# Editing a nanobody against an NYN domain-containing protein

Target, an NYN domain-containing protein from Alphaproteobacteria: MRDRLAVFIDGANLYASAKALGFQIDYSRLLEYFRTQGALVRALYYTGVQTDADNYTPLQRLIDYLAYNGYSVVTKPAKEFTAPDGQVRTKGNMDVDLAVDMMEMASGLDHIILMSGDGDFRPLVASVQRKGVRVTVISSRDVLADELRRQADAYVGIEDLRAVIGRG

Starting nanobody, numbered sequentially along its chain: QVQLQESGGGLVQPGGSLRLSCAASGSIFGLLEMGWYRQVPGKERELVATITVLGSTDFADSARGRFTISRGNAKNTVYLQMNNLKPEDTAVYYCWSKKASYGITETWGQGTQVTVSS

This is the structural model for those sequences.
């Protein structure tokens, strides 16, 4: 019997990482890669979306594609604000939404893949590990927090997946 | 760790065929690619063919057109079908795998002898 696997994707982190590495992700190939790694229960993609955009954006196009192609997409409005230093920044953090879903699903899983390098996820990873779930972190090496790498049971670099999940 | 179990080598006449098998076992999470290298005594190992876990293949020029590589239903088993064998194909054939887990790890089988002689 294959391990029951769920995948939790920090969408902004993944998009930025692939762009920085100079390739585009084929999300159909990414889903199939997950299927080679276990009995895939669910692949969840978390992203903030701009509510004040006038045009059908590349992000909205991706969200539509994912929703019809085997992913569960979770969105939250992202808003611009002016920080105290005068710079305009975007707020729309999905970390809590992801963490709640992961904690609720953990009892039905053997393995979790977290696609994010954000060290703020370390306590979440530790918590699901205490429930007996193995955790793999997938991120680019440049953004991977040391504390998250040390906590994970395994790590896979997005760089190493390029030949498997990249668009040709 | 991945462990590789090879089978299928042997003695064959020129023009003949052999099918090599390799099964990966143990910790296979992060497996990216499997394939075959070969080595003639006194020479370096050379690529023969590889296949990714999603089925993309690559071949050395000497193998292209005569050999095919495929995955088994379990995806952790690969086959090398070698047709129209020539004496220059005589070598020890090693199963090889590439896995990502805390960096890249390559794993090799113990090898199986293929001998093509008239």
């Amino acid at each position: 019997m294959r391990d029951r696997l769920a995948v939790f994707i920090d969408g902004a982190n993944l998009y930025a990482s692939a762009k920085a590495l100079g390739f585009q992700i084929d999300y159909s190939r990414l889903l199939e890669y997950f299927r080679t790694q276990g009995a895939l229960v669910r692949a969840l993609y978390y992203t903030g979306v701009q509510t004040d955009a006038d045009n059908y954006t590349p992000l909205q196009r991706l969200i539509d594609y994912l929703a019809y192609n085997g992913y569960s997409v979770v969105t939250k409005p992202a808003k611009e604000f002016t920080a105290p230093d005068g710079q305009v920044r975007t707020k729309g953090n999905m970390d809590v939404d992801l963490a709640v879903d992961m904690m609720e699903m953990a009892s039905g899983l053997d393995h979790i893949i977290l696609m994010s390098g954000d060290g703020d996820f370390r306590p979440l990873v530790a918590s699901v590990q205490r429930k007996g779930v193995r955790v793999t972190v997938i991120s680019s090496r440049d953004v991977l927090a040391d504390e998250l790498r040390r906590q994970a049971d395994a790590y896979v670099g997005i760089e190493d997946l390029r030949a498997v999940i990249g668009r040709g | 760790q991945v462990q590789l179990q090879e089978s299928g080598g042997g003695l064959v006449q020129p023009g003949g065929s052999l099918r090599l098998s390799c099964a990966a076992s143990g910790s296979i999470f992060g497996l990216l690619e499997m394939g075959w290298y070969r080595q003639v005594p006194g020479k370096e190992r050379e690529l023969v063919a590889t296949i990714t876990v999603l089925g993309s293949t690559d071949f050395a020029d000497s193998a292209r057109g005569r050999f095919t590589i495929s995955r088994g239903n379990a995806k952790n088993t690969v086959y090398l079908q070698m047709n129209n064998l020539k004496p220059e194909d005589t070598a020890v054939y090693y199963c090889w795998s590439k896995k990502a887990s805390y960096g890249i790890t390559e794993t090799w089988g113990q090898g199986t002898q293929v001998t093509v002689s008239s």

All structures and binding effects described here were predicted computationally, and none was measured.

## Step 1: Leu54Trp/Tyr102Met/Gly103Tyr

These edits scored far below the starting nanobody, which remained the working design. Leu54 in CDR2 had rested against target Arg29, Glu32 and Val164, and Tyr102 in CDR3 against target Ala154 and Tyr155. Added bulk at 54 or 103 may have fitted poorly, but the variant could not be placed reliably, leaving the cause open.

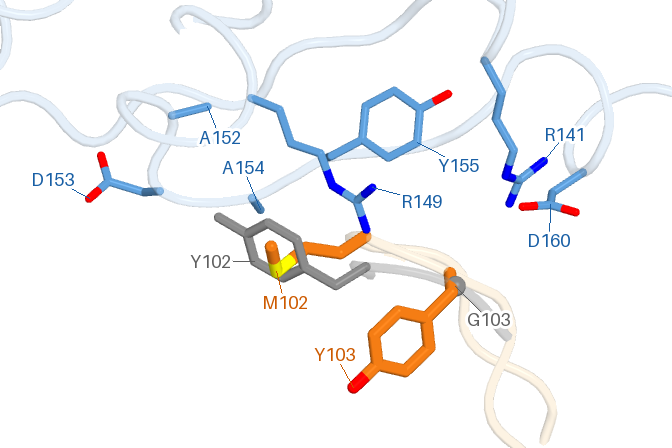
Tyr102Met/Gly103Tyr overlaid on the earlier pose near target Arg141, Ala154 and Tyr155, with old side chains gray, new ones orange and target residues blue. Dashes in these pictures mark polar contacts in a single prediction; some don't hold up in repeat predictions, and the text doesn't count them.

## Step 2: Leu32Ile

This CDR1 edit was predicted to be beneficial and was carried forward. Leucine had touched target Val164; isoleucine kept that contact and also reached target Tyr33. The binder's backbone gained hydrogen bonds too, from Gly30 to Tyr33 and from Leu31 to Tyr33 and Gln37. Branching nearer the backbone probably helped seat the loop against this helix.

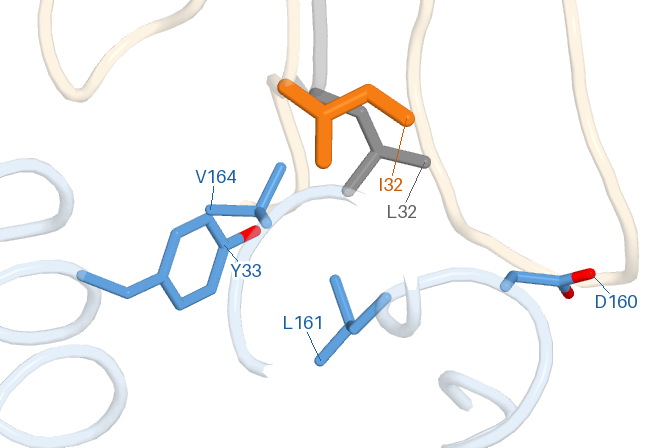
Leu32Ile beside target Tyr33, Leu161 and Val164.

## Step 3: Phe29Leu

By the model, this variant was far less likely to bind, and it was discarded. Phe29 in CDR1 had nestled against target Gln37 and the strand residues His111, Ile113 and Thr136. With leucine, no dependable binding mode emerged. Hydrophobicity alone seemed insufficient where a broad, flat ring had fitted.

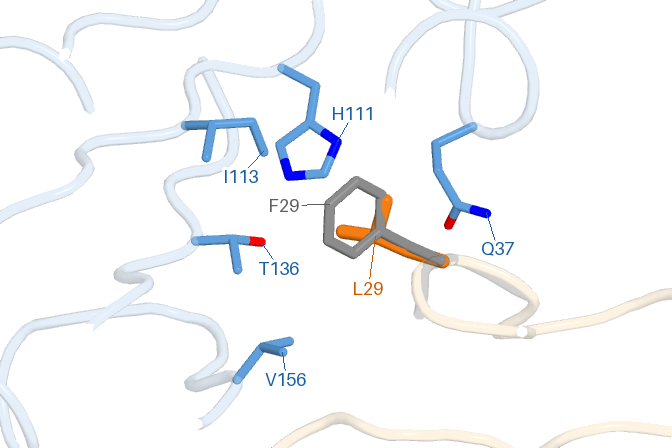
Phe29Leu overlaid on the earlier pose, with target Gln37, His111, Ile113 and Thr136.

## Step 4: Phe29Val/Ile32Gly/Gly103Asp

The combination greatly underperformed the working design in silico. It shrank the binder's Phe29, removed the side chain touching target Tyr33 and Val164, and put an acid where Gly103 had grazed target Arg141 and Asp160. Lost hydrophobic packing was a plausible cause, although the new complex was too uncertain to confirm it.

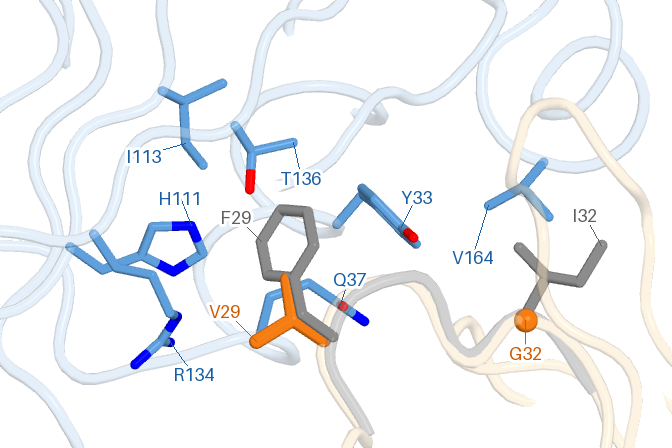
Phe29Val/Ile32Gly overlaid on the earlier pose, with target Tyr33, His111, Ile113 and Val164.

## Step 5: Leu54His/Ala100Ser/Ile104Val

The modelled interaction became much weaker, and the edits were dropped. Polar histidine replaced the leucine lying on the target's helices, while both CDR3 residues touching target Asp160, Ala100 and Ile104, changed. Reduced nonpolar contact may have mattered, but no trustworthy arrangement was found and no single edit could be blamed.

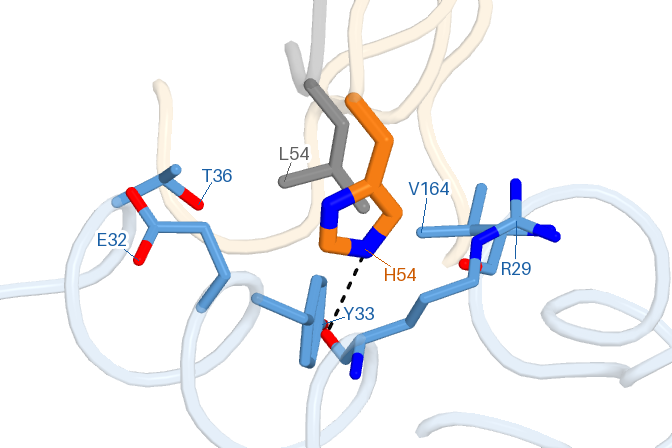
Leu54His with target Arg29, Glu32 and Val164.

## Step 6: Gly30Leu/Leu54Met/Ser101Thr

This variant scored below the working design. The binder's Leu30 kept its backbone hydrogen bonds and added packing against target Tyr33 and Val156. Met54 also reached Tyr33, while Thr101 stayed peripheral. However, the binder's Ile32 exchanged Tyr33 and Val164 for target Leu161, and Ala100 left target Asp160. The new side chains may have displaced more useful contacts.

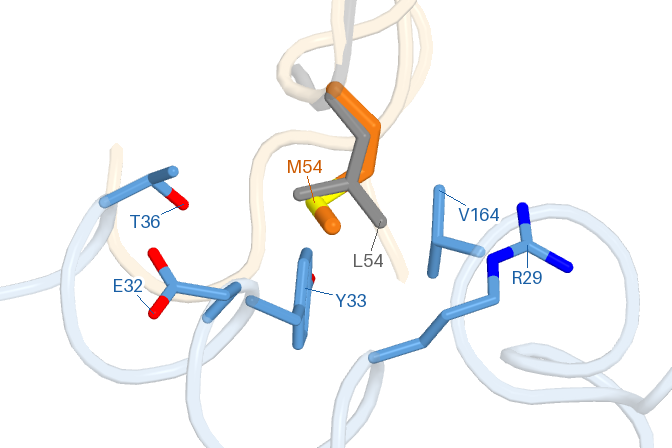
Leu54Met with target Arg29, Glu32, Tyr33 and Val164.

## Step 7: Leu54Phe

The edit was predicted to be deleterious, so leucine stayed. Phenylalanine retained leucine's partners and added target Tyr33 and Thr36, but the binder's Ile32 lost touch with Tyr33. As with methionine, a longer reach from position 54 may have competed with CDR1 for the same tyrosine.

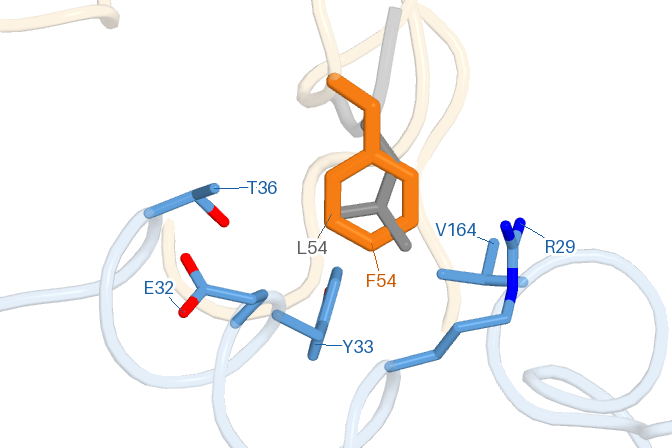
Leu54Phe with target Arg29, Glu32, Tyr33 and Thr36.

## Step 8: Phe29Tyr/Gly30Phe/Ser101Arg

These edits underperformed in silico and were not kept. Tyr29 hydrogen-bonded to the backbone of target Gln37 but lost Ile113 and Thr136. Phe30 lay against target Ala154 and Val156, and Arg101 bonded to the backbone of target Asp153. Meanwhile, binder positions 30 and 31 lost their backbone bonds to Tyr33 and Gln37, suggesting that the new contacts came at the cost of unseating CDR1.

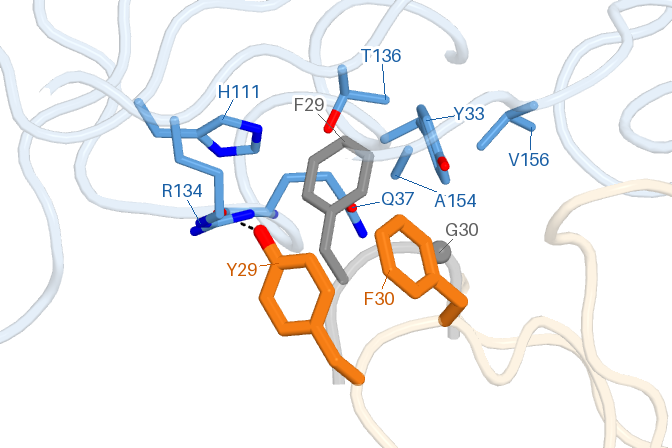
Phe29Tyr/Gly30Phe with target Gln37, His111, Ala154 and Val156.

## Step 9: Ile28Thr

This edit was predicted to be neutral, and the working design stayed as it was. Either residue at this CDR1 position only brushed target Gln37, which probably explained the tolerance. The binder's Leu31 lost its backbone bond to target Tyr33 without evident cost.

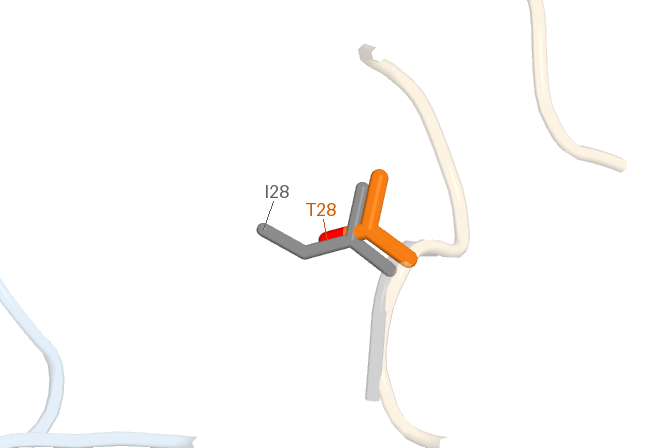
Ile28Thr, with no target residue near enough to be drawn.

## Step 10: Ser56Asp/Ser101Leu/Ile104Leu

The modelled interaction grew stronger, and all three edits entered the working design. Ser56 in CDR2 had lacked a stable partner, whereas aspartate formed a salt bridge with target Arg29. In CDR3, Leu101 merely skimmed the target strand around Tyr155, and Leu104 preserved the contact with target Asp160. The charge pair was the likeliest explanation, though it was not tested alone.

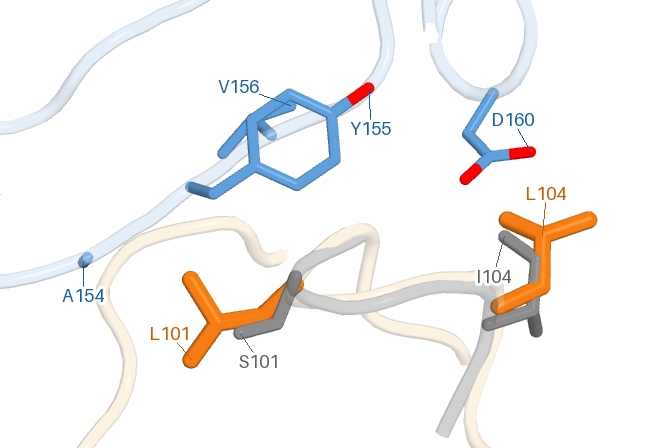
Ser101Leu/Ile104Leu with target Ala154, Tyr155, Val156 and Asp160.

## Step 11: Ile28Val/Gly30Arg/Ile32Phe

This variant scored far below the working design. Position 28 was peripheral, but Gly30 had bonded to target Tyr33 and Gln37, and Ile32 had fitted against target Tyr33 and Val164. Large residues at both may have crowded CDR1 away from the helix, although no reliable complex was available to show this.

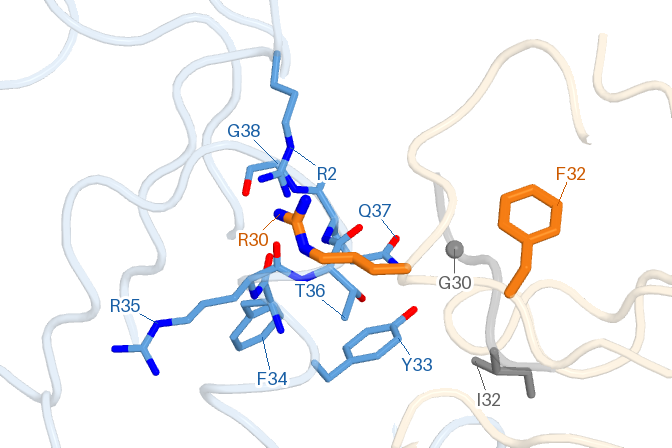
Gly30Arg/Ile32Phe overlaid on the earlier pose, with target Tyr33, Thr36 and Gln37.

## Step 12: Leu31Ile/Thr52Ser/Asp56Ser

By the model, these edits made binding far less likely, and they were discarded. Ile31 lacked leucine's backbone bonds to target Tyr33 and Gln37. Ser56 traded the Arg29 salt bridge for a hydrogen bond to the backbone of target Ala163, which Ser52 lightly touched. The binder's Phe29, Val53 and Ala100 also lost contacts, so the disturbance appeared to span all three loops.

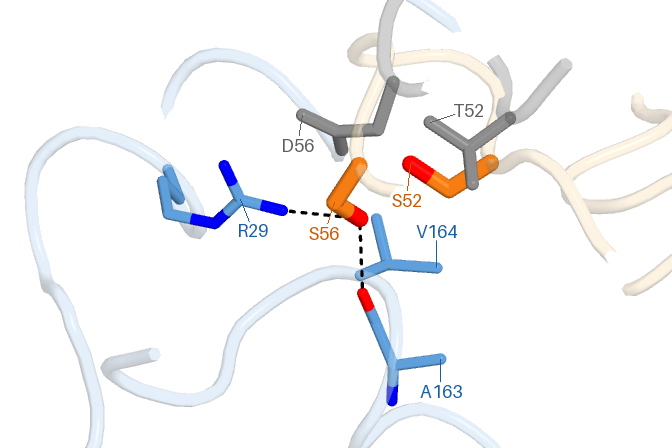
Thr52Ser/Asp56Ser with target Arg29, Ala163 and Val164.

## Step 13: Ile28Thr/Lys99Gln/Tyr102Gly

This variant outperformed the working design in silico and replaced it. Gly102 gave up tyrosine's packing on target Ala154 and Tyr155 but kept the backbone-to-backbone hydrogen bond with Tyr155, so the ring appeared dispensable. Thr28 remained marginal, and position 99 had no steady partner before or after. The binder's Ala100 left target Asp160, and framework Lys75 approached the similarly charged target Arg2. These contacts did not explain the gain.

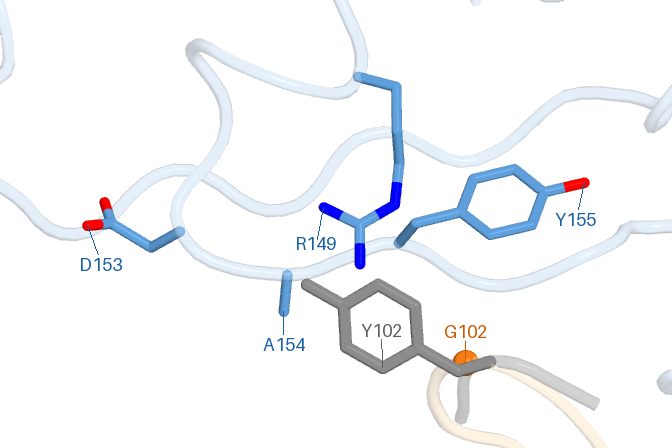
Tyr102Gly with target Asp153, Ala154 and Tyr155.

## Step 14: Leu31Pro/Leu54Thr/Leu104Tyr

The set was predicted to be strongly deleterious and was dropped. Proline, which constrains the backbone and lacks an amide hydrogen, replaced a residue whose backbone had bonded to target Gln37. Threonine offered less nonpolar surface to the target's helices, and tyrosine added bulk beside target Asp160. Any of these could have contributed, and the variant's placement remained unresolved.

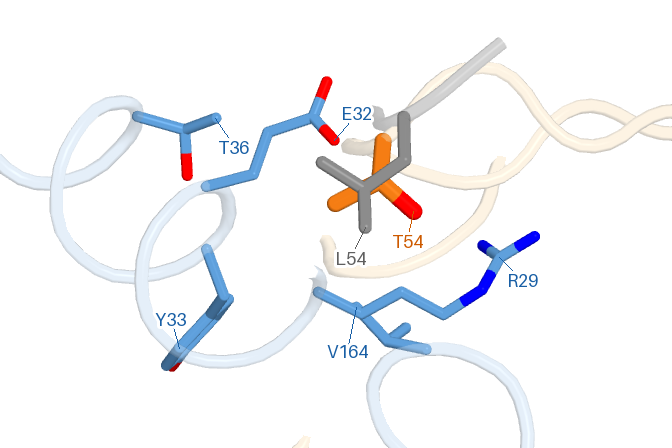
Leu54Thr with target Arg29, Glu32 and Val164.

## Step 15: Gly30Glu

The modelled interaction weakened greatly, so glycine was retained. Glutamate hydrogen-bonded to target Tyr33 and touched target Val156, but binder positions 30 and 31 lost their backbone bonds to Gln37. Phe29 also separated from target Gln37 and Ile113. Glycine's small size or backbone freedom probably allowed its neighbours to sit closely.

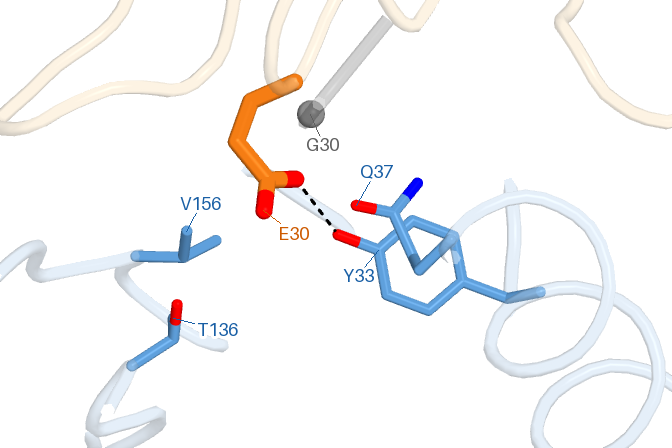
Gly30Glu with target Tyr33, Gln37 and Val156.

## Step 16: Phe29Ile/Leu54Ile/Leu101Phe

These edits scored far below the working design and were not adopted. Ile29 abandoned phenylalanine's site for target Ala154, and Leu31 lost its bond to target Gln37. Ile54 reached target Tyr33 while the binder's Ile32 lost it, echoing steps 6 and 7. Phe101 only grazed target Tyr155. Given step 3, losing the ring at 29 was a likely contributor.

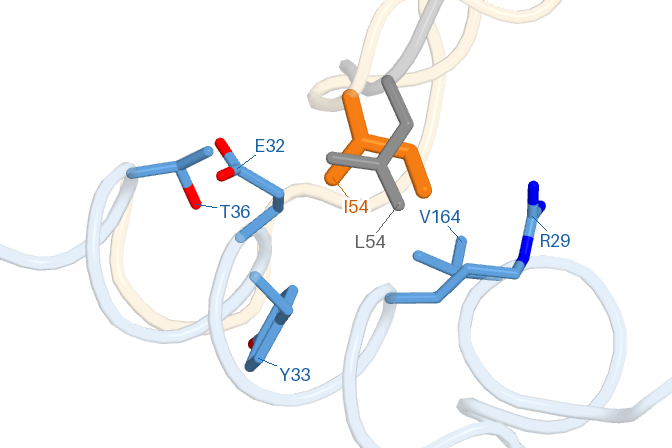
Leu54Ile with target Arg29, Glu32, Tyr33 and Val164.

## The final design and what this target favored

The best design came from step 13 and scored far above the start, with a confidently predicted interface. It carried Ile28Thr/Leu32Ile/Ser56Asp/Lys99Gln/Ser101Leu/Tyr102Gly/Ile104Leu.

Final sequence: QVQLQESGGGLVQPGGSLRLSCAASGSTFGLIEMGWYRQVPGKERELVATITVLGDTDFADSARGRFTISRGNAKNTVYLQMNNLKPEDTAVYYCWSKQALGGLTETWGQGTQVTVSS

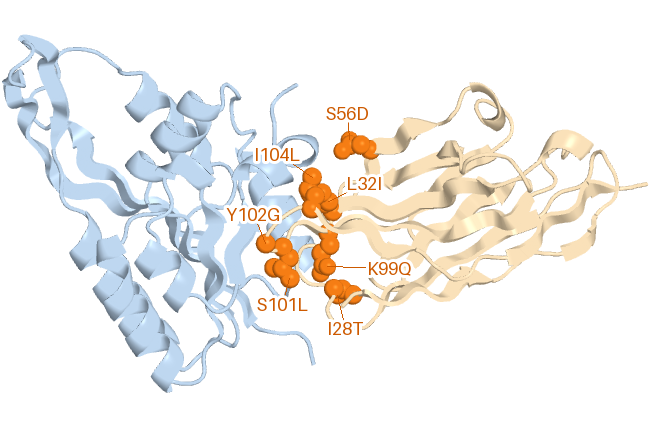
The final complex, with the target pale blue, the binder pale orange and side chains that differ from the start as orange spheres.

The predictions favored a closely seated CDR1: phenylalanine at 29 against target Gln37, His111, Ile113 and Thr136, glycine at 30 and leucine at 31 with backbones bonded to Gln37, and isoleucine at 32 against target Tyr33 and Val164. In CDR2, they favored leucine at 54, alongside the unedited Val53, and probably an acid at 56 facing target Arg29. CDR3 supplied a backbone bond to target Tyr155, needing no side chain at 102, and an aliphatic residue at 104 against target Asp160.

The predictions argued against replacing Phe29, adding a side chain at 30, or letting position 54 encroach on target Tyr33, though much of that evidence came from combined edits. Extra contacts did not pay when they disturbed CDR1.